# Side-chain preferences of a nanobody against a GatB/YqeY domain

## Target and site

The target was a GatB/YqeY domain-containing protein from an Acidobacteriota bacterium, possibly one domain of a longer chain.

Target sequence: MKSREKTTVNVLRMILSDLHNRKIAAGEDLDKEQIVAALRTAVKQRREAAEQFSQGGRQDRAEAELGEIEVIKAYLPKLLESDELSAAVDEAIANTGASLPSDMGKVMGQLMSRYQGRVDGKLANALVRQRLAG

The site was largely helical, combining a hydrophobic surface with charged residues near the N-terminus. The binder was a 122-residue nanobody (VHH), numbered sequentially rather than by an antibody scheme.

Starting sequence: QVQLVESGGGSAQPGGSLRLSCAVSGSILIILFLGWFRQAPGKQRELVARITAAGGSTNYADSVKGRFTISRDNGWNTVYLQSNSLKPEDSAVYYCNVEGASLADLEEHSYWGQGTQVTVSS

Modelled complex:
């Protein structure tokens, strides 16, 4: 109980320190999208570390990394589900008037701004690219 | 901007039960802990129960273990203390507490409610 509590708190305090450093480096307050992106980067880094530990025979360290991921995920907004994302992409294309692959940036920009961290960027990019190609 | 409002206090007989609630509102970026403290007249404020917001790990004062249960809702907007098998020694002002970091400064702060009186008569 107390050691799991300490692990949870320590992970979150490390994240707060990282966010604070990012705010200093940016020279301005972070917006919600930037905070969510930082949290997703922290998840990605730990997932990569867990894979490396597992491949190196250090399953105890891999499991520790996966446990930290679960703590961080509690503070992330839930991603749009497949149907929701598809509808959001169609809406963004319609709202921007996009018709060509060169319009990708404005579609993605609106999509990310409207849903603030709830969009899987790789999936959204693939869907928008598919829609604009034809 | 953070507000904590306790409810559910009052009088109970020994062996009785009360359910305390705390509504949490305002902007907190990351909540680390949700908890209950109490203070009897002439005594220091003491931890009763605490729960991590993520993971739901709980910690209790020895004097309440097995009798009190802390919980919170999925959105972390409300924290509860189910107080069973009440004793006169449990009489105190109960305070809701949140430890968290605000969006405004990304610094950890301790937030407190106004308190709710629990009185267990003998």
């Amino acid at each position: 109980m107390k050691s799991r509590e300490k692990t949870t708190v320590n992970v979150l305090r490390m994240i707060l320190s990282d966010l604070h450093n990012r705010k200093i480096a940016a020279g301005e307050d972070l917006d919600k999208e930037q905070i969510v992106a930082a949290l997703r980067t922290a998840v990605k880094q730990r997932r990569e570390a867990a894979e490396q530990f597992s491949q190196g025979g250090r399953q105890d360290r891999a499991e520790a990394e996966l446990g930290e991921i679960e703590v961080i995920k509690a503070y992330l907004p839930k991603l749009l589900e497949s149907d929701e994302l598809s509808a959001a992409v169609d809406e963004a294309i319609a709202n921007t008037g996009a018709s060509l692959p060169s319009d990708m940036g404005k579609v993605m920009g609106q999509l990310m701004s409207r849903y603030q961290g709830r969009v899987d960027g790789k999936l959204a990019n693939a869907l928008v690219r598919q829609r604009l190609a034809g | 901007q953070v507000q904590l409002v306790e409810s559910g206090g009052g009088s109970a007989q020994p062996g009785g039960s009360l359910r305390l609630s705390c509504a949490v509102s305002g902007s907190i970026l990351i909540i680390l802990f949700l908890g209950w403290f109490r203070q009897a007249p002439g005594k220091q404020r003491e931890l009763v129960a605490r729960i991590t917001a993520a993971g739901g790990s709980t910690n209790y004062a020895d004097s309440v273990k097995g009798r009190f249960t802390i919980s919170r809702d999925n959105g972390w907007n409300t924290v509860y203390l189910q107080s069973n098998s009440l004793k006169p020694e449990d009489s105190a002002v109960y305070y809701c507490n949140v430890e968290g970091a605000s969006l405004a400064d990304l610094e950890e702060h301790s937030y407190w409610g106004q308190g709710t009186q629990v009185t267990v008569s003998s």

All structures were computed, and every statement about binding is a prediction from a modelled interface rather than a measurement. Each mutant was compared with its parent, the best design at that point. Mutations always refer to the binder.

## Contacts with the N-terminal helix

T52S shortened a CDR2 threonine that rested against target E5. Predicted binding was impaired, and the mutation was dropped. The mutant could not be placed reliably on the target. Serine keeps the hydroxyl but lacks the methyl group, which may have supplied useful packing.

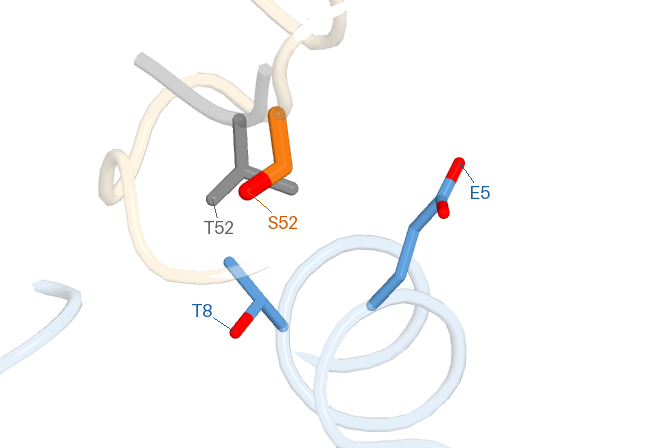
T52S near target E5 and T8, with the old side chain in gray, the new one in orange and target residues in blue. Throughout, dashed lines are the polar contacts of just the one model drawn; the text counts only contacts that most of the models share.

L106F replaced a CDR3 leucine that contacted target L19 and K23. It gave a better predicted binder and became the parent. The phenylalanine kept those contacts and also reached target L16, L30 and I35, while binder E108 lost touch with L16. The ring probably covered this hydrophobic patch more fully than leucine had.

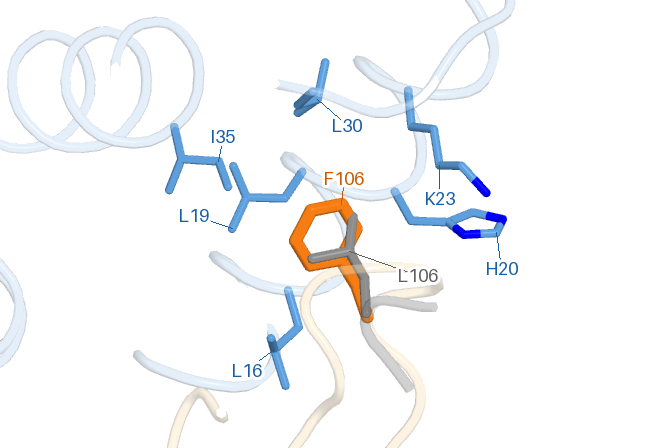
L106F with target L16, L19, H20, K23, L30 and I35.

T52R altered the CDR2 threonine, which in this parent lay against target T8. The computed verdict was a large loss. No dependable complex emerged, although target E5 offered an opposite charge nearby. Together with T52S, this suggested a snug position that suited neither a smaller nor a much longer side chain.

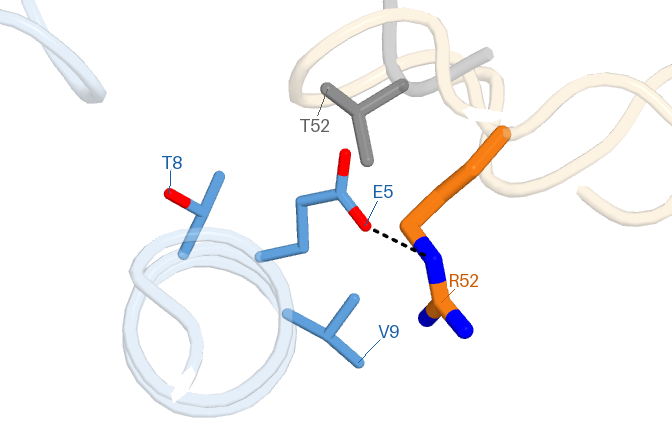
T52R with target E5, T8 and V9.

F33R put a charge in place of a CDR1 ring that lay across target E5 and V9. The mutant was predicted to underperform the parent by a wide margin. Its orientation on the target was uncertain. Arginine probably made a poor partner for the nonpolar surface of V9, and binder R50 already paired with the charge of E5.

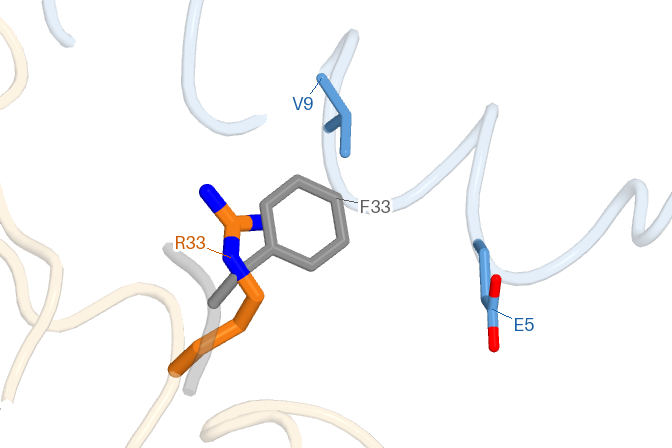
F33R with target E5 and V9.

## The edge of CDR2

T58Y enlarged a residue with no consistent target contact. Introduced into the parent, it produced a predicted loss in binding. The tyrosine did not engage the target either, but binder R50 lost its salt bridge to target E5, and binder F33 lost its contact with E5. Binder F106 also traded target L16 for H20. The cost therefore seemed indirect, perhaps from a shift in how the nanobody sat.

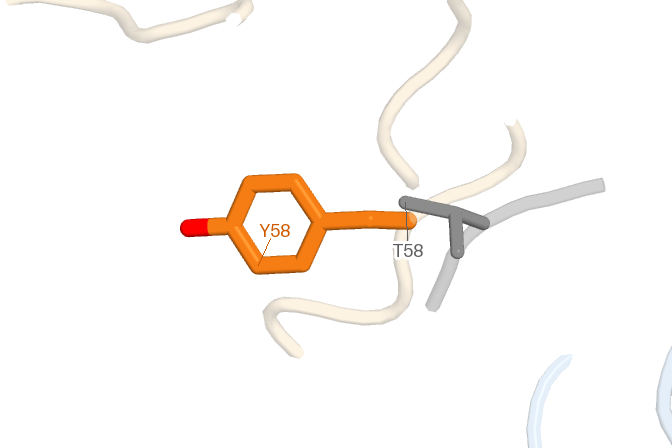
T58Y, with no target residue close enough to be drawn.

N59Y replaced an asparagine that only grazed target E5. Under this mutation, predicted affinity moved downward. The tyrosine found no lasting partner, and binder F106 again exchanged target L16 for H20. Binder L29 gained contact with target I35, and binder D105 formed a backbone hydrogen bond to H20, so the contacts did not clearly explain the loss.

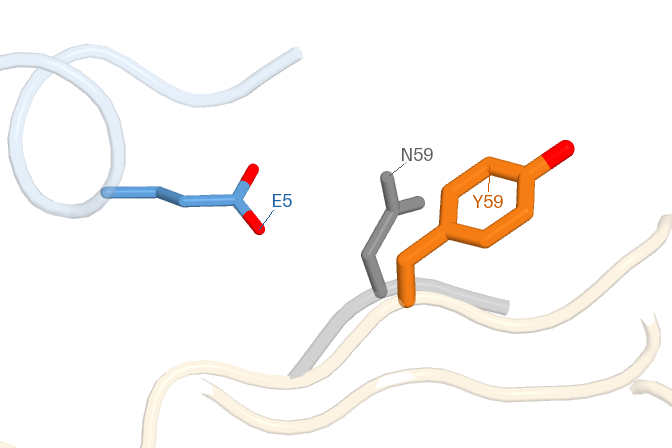
N59Y with target E5.

## CDR3 and the patch around target L19

F33L/F106W/E107R/E108D changed the ring against target E5 and V9, the ring on the L19 patch, a non-contacting glutamate, and the glutamate paired with target R13. Modelled binding was severely impaired. Binder L33 kept its predecessor's contacts, but W106 lost target K23 and L30, and R107 stayed clear of the target. D108 retained the salt bridge without the packing against R13, while binder K65 approached the like-charged target K2. Poorer packing and repulsion may both have contributed, but no mutation could be singled out.

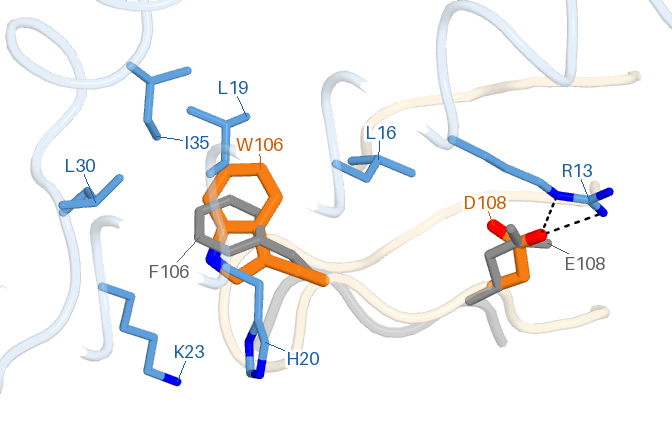
F106W and E108D with target R13, L16, L19, H20, K23, L30 and I35.

I28R/I31V/L103H/F106D involved binder I28 and L103, which brushed target K32 and I35 respectively, I31, whose backbone hydrogen-bonded to target Y75, and the CDR3 phenylalanine. The result was a far worse predicted binder, with no trustworthy binding mode. A carboxylate facing the hydrophobic patch was a plausible cause, although the other mutations could have shared the blame.

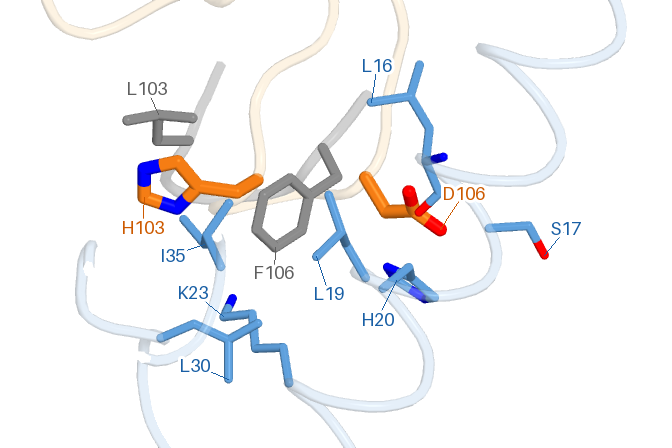
F106D and L103H, overlaid on the parent's pose, with target L16, S17, L19, H20, K23, L30 and I35.

F106V changed only the ring that spanned target L16, L19, K23, L30 and I35. The computed verdict was a large loss, and the complex was poorly defined. Valine is hydrophobic but short and branched close to the backbone, so it probably fitted the patch less well than leucine or phenylalanine.

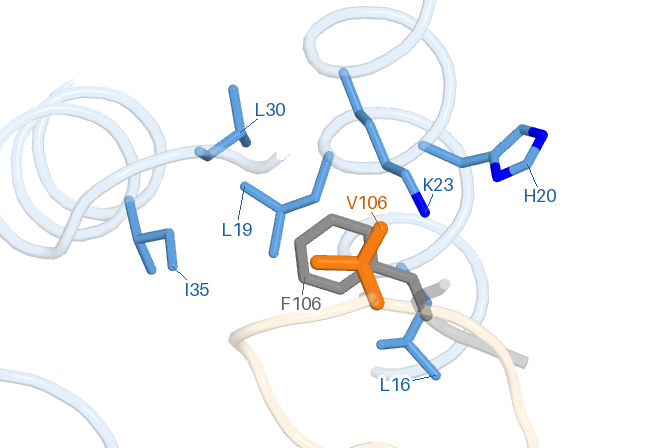
F106V with target L16, L19, H20, K23, L30 and I35.

## CDR1 and its flanking contacts

L32F/F33I/S57D replaced a leucine against target L12, the ring against E5 and V9, and a CDR2 serine against E5. The mutant was predicted to outbind the parent and took its place. Binder F32 covered both target V9 and L12, I33 touched only E5, and D57 formed a salt bridge with target R4. Elsewhere, binder I30 lost target L16, binder A104 lost a backbone hydrogen bond to K23, and F106 exchanged target L30 for H20. The new ring and charge pair plausibly outweighed these losses, although neither was tested alone.

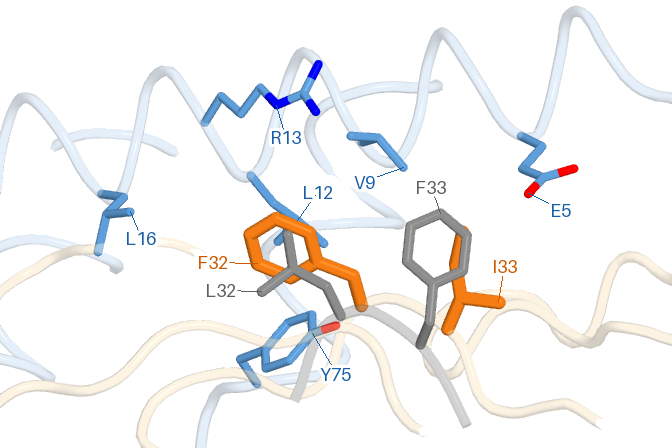
L32F and F33I with target E5, V9, L12, R13, L16 and Y75.

F32G/R50D/E108D removed the ring over target V9 and L12, reversed the charge paired with target E5, and shortened the partner of target R13. In the parent, these mutations produced a large predicted loss in binding. No credible complex was obtained. An uncovered hydrophobic surface and an aspartate facing a glutamate were both likely liabilities.

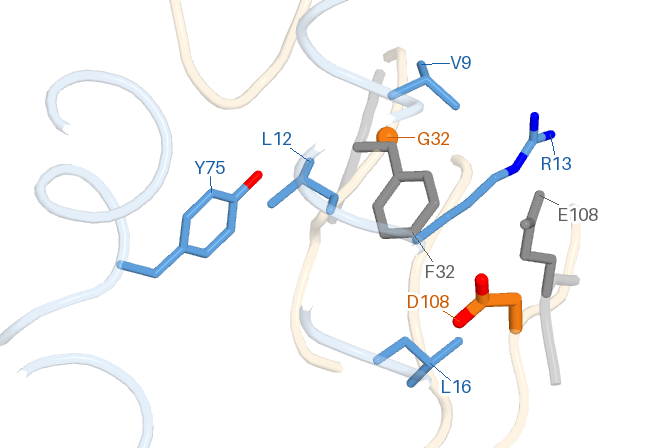
F32G and E108D, overlaid on the parent's pose, with target V9, L12, R13, L16 and Y75.

I30F/D57S/F106G changed an isoleucine against target L12 and Y75, the aspartate paired with R4, and the ring over L16, L19, H20 and K23. Predicted affinity moved downward. Binder S57 and G106 made only faint contact, whereas F30 reached target I15, L16, L19, L39 and Y75. The setback was milder than with F106V alone, possibly because F30 covered some of the surface vacated by the CDR3 ring.

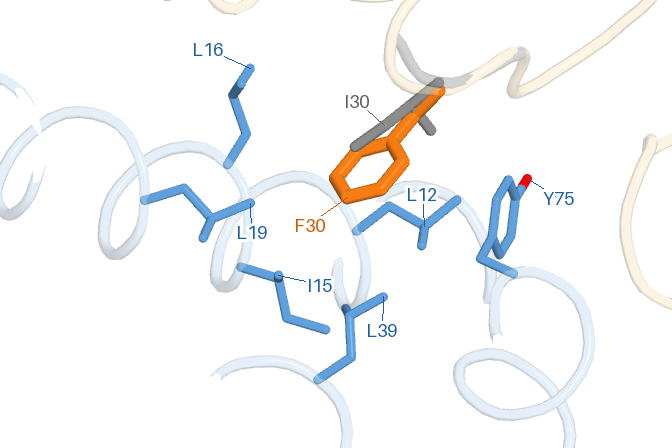
I30F with target L12, I15, L16, L19, L39 and Y75.

I31V/R50N/F106I/E108L altered the residue hydrogen-bonded to target Y75, the partners of target E5 and R13, and the CDR3 ring. Binding was predicted to be greatly impaired, and the nanobody's placement was unresolved. Neutral side chains could not form the salt bridges, and isoleucine shared the branching of the unfavorable valine at position 106. Either change may have mattered.

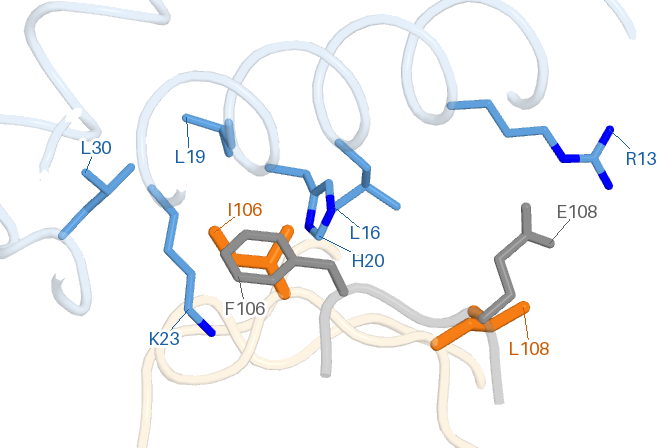
F106I and E108L with target R13, L16, L19, H20, K23 and L30.

I30S/F32K/I33Q put polar side chains at CDR1 positions that contacted target L12 and Y75, V9 and L12, and E5, respectively. This gave a much worse predicted binder, without a reliable docked structure. The loop faced mostly nonpolar surface, where burying polar groups probably cost hydration and returned little.

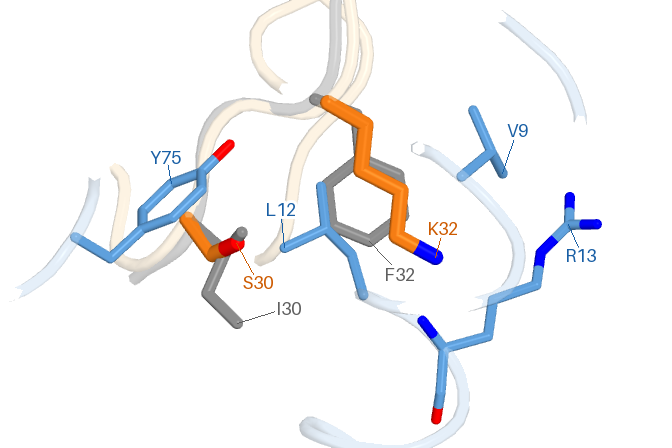
I30S and F32K, overlaid on the parent's pose, with target V9, L12, R13 and Y75.

L29S/I31P/I33F/G55T changed a leucine that skimmed target L19, the isoleucine hydrogen-bonded through its backbone to Y75, the isoleucine against E5, and a non-contacting glycine. The computed verdict was a gain, and this mutant became the parent. Binder P31 kept the hydrogen bond and added packing against target Y75, while the restored F33 regained V9. S29 made no steady contact, and T55 lightly touched target T8 and V71. Binder T52 moved from target E5 to T8, and binder N59 now lay against E5 and hydrogen-bonded to it. Proline may also have stiffened CDR1, but the gain belonged to the set as a whole.

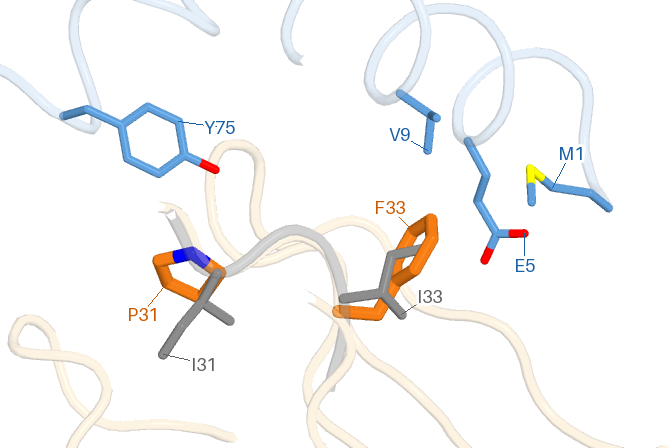
I33F and I31P with target M1, E5, V9 and Y75.

## Position 59 and the surface around target Y75

I30W/F32M/N59Q replaced the isoleucine against target L12 and Y75, the ring over V9 and L12, and the asparagine that touched K2 and hydrogen-bonded to E5. The mutant was predicted to fall far short of the parent. Binder W30 added target I15, L19 and L39, and M32 kept its predecessor's contacts, but Q59 only grazed E5. Packing was lost between binder P31 and target Y75, L103 and target L19, and F106 and target L16. The bulky tryptophan may have displaced its neighbors, although its effect was not isolated.

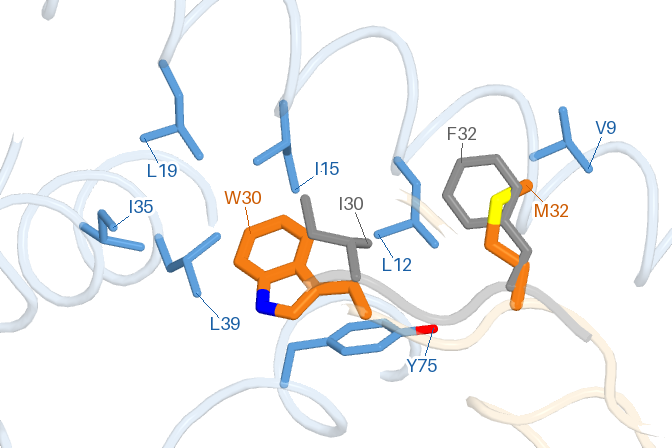
I30W and F32M with target V9, L12, I15, L19, I35, L39 and Y75.

A53T/T55F/N59Q enlarged CDR2 residues that lightly touched target Y75, lightly touched T8 and V71, and hydrogen-bonded to E5, respectively. Together they produced a large loss in predicted binding. Binder T53 gained a hydrogen bond to target Y75, and F55 reached R4, E70 and V71, while Q59 again lost the bond to E5. Binder F32 lost target V9, A54 lost Y75, and T52 slipped from T8 to E5. The added bulk apparently won new contacts at the expense of established ones.

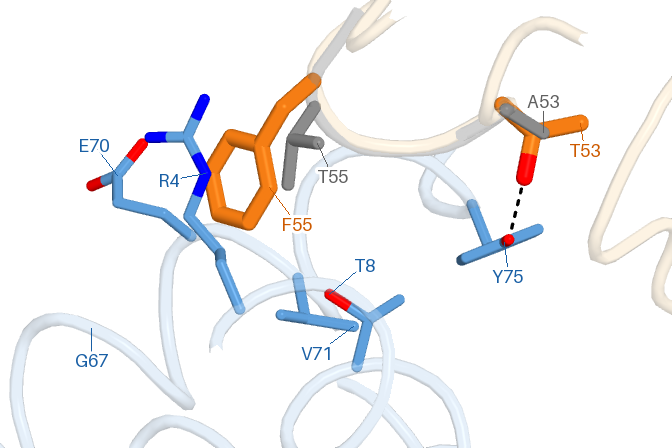
T55F and A53T with target R4, T8, G67, E70, V71 and Y75.

N59V changed only the asparagine that touched target K2 and hydrogen-bonded to E5. Predicted affinity did not move appreciably, and the parent was retained. Valine made only marginal contact with E5, so the hydrogen bond seemed dispensable. Its loss was therefore unlikely to explain the results for the mutants containing N59Q.

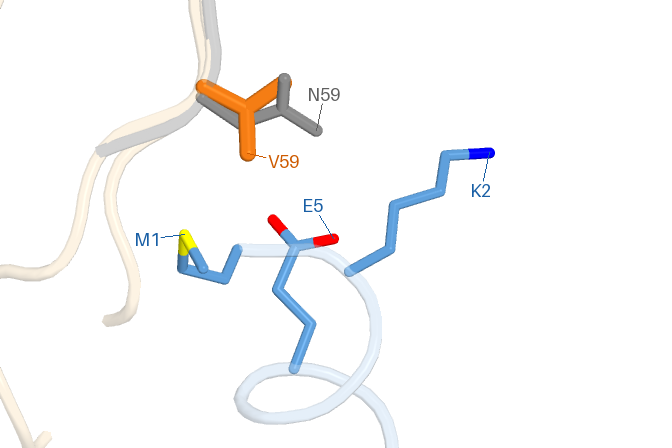
N59V with target M1, K2 and E5.

## The assembled interface

The best design carried L29S/I31P/L32F/G55T/S57D/L106F, with position 33 back at its original phenylalanine. It was predicted to bind far better than the starting nanobody, and its interface was modelled with confidence.

Final sequence: QVQLVESGGGSAQPGGSLRLSCAVSGSISIPFFLGWFRQAPGKQRELVARITAATGDTNYADSVKGRFTISRDNGWNTVYLQSNSLKPEDSAVYYCNVEGASLADFEEHSYWGQGTQVTVSS

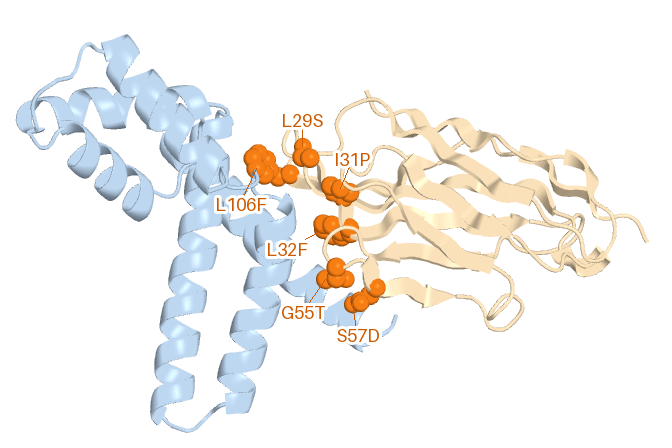
The final complex, with the target in pale blue, the binder in pale orange and side chains differing from the start as orange spheres.

The predictions favored hydrophobic side chains along the target's helical face. Phenylalanine at binder position 106, over target L16, L19, H20 and K23, was the only mutation to give a gain on its own, and binder A101 and L103 extended this contact. In CDR1, the preferred combination was I30 and P31 against target Y75 and phenylalanines at 32 and 33 across target E5, V9 and L12. Isoleucine at 33 was tolerated alongside F32. Binder A54 and framework W76 also covered target Y75, and position 52 favored threonine beside target T8.

Complementary charges bordered this core: binder R50 with target E5, D57 with target R4, and E108 with target R13. The predictions favored keeping these pairs, although none was tested in isolation. Position 59 accepted asparagine or valine.

The predictions disfavored arginine at 33 or 52, serine at 52, valine at 106, and tyrosine at 58 or 59. Combinations that made the hydrophobic core polar, or added tryptophan at 30 or 106, also fared poorly. Extra bulk tended to be unfavorable when existing packing was lost with it.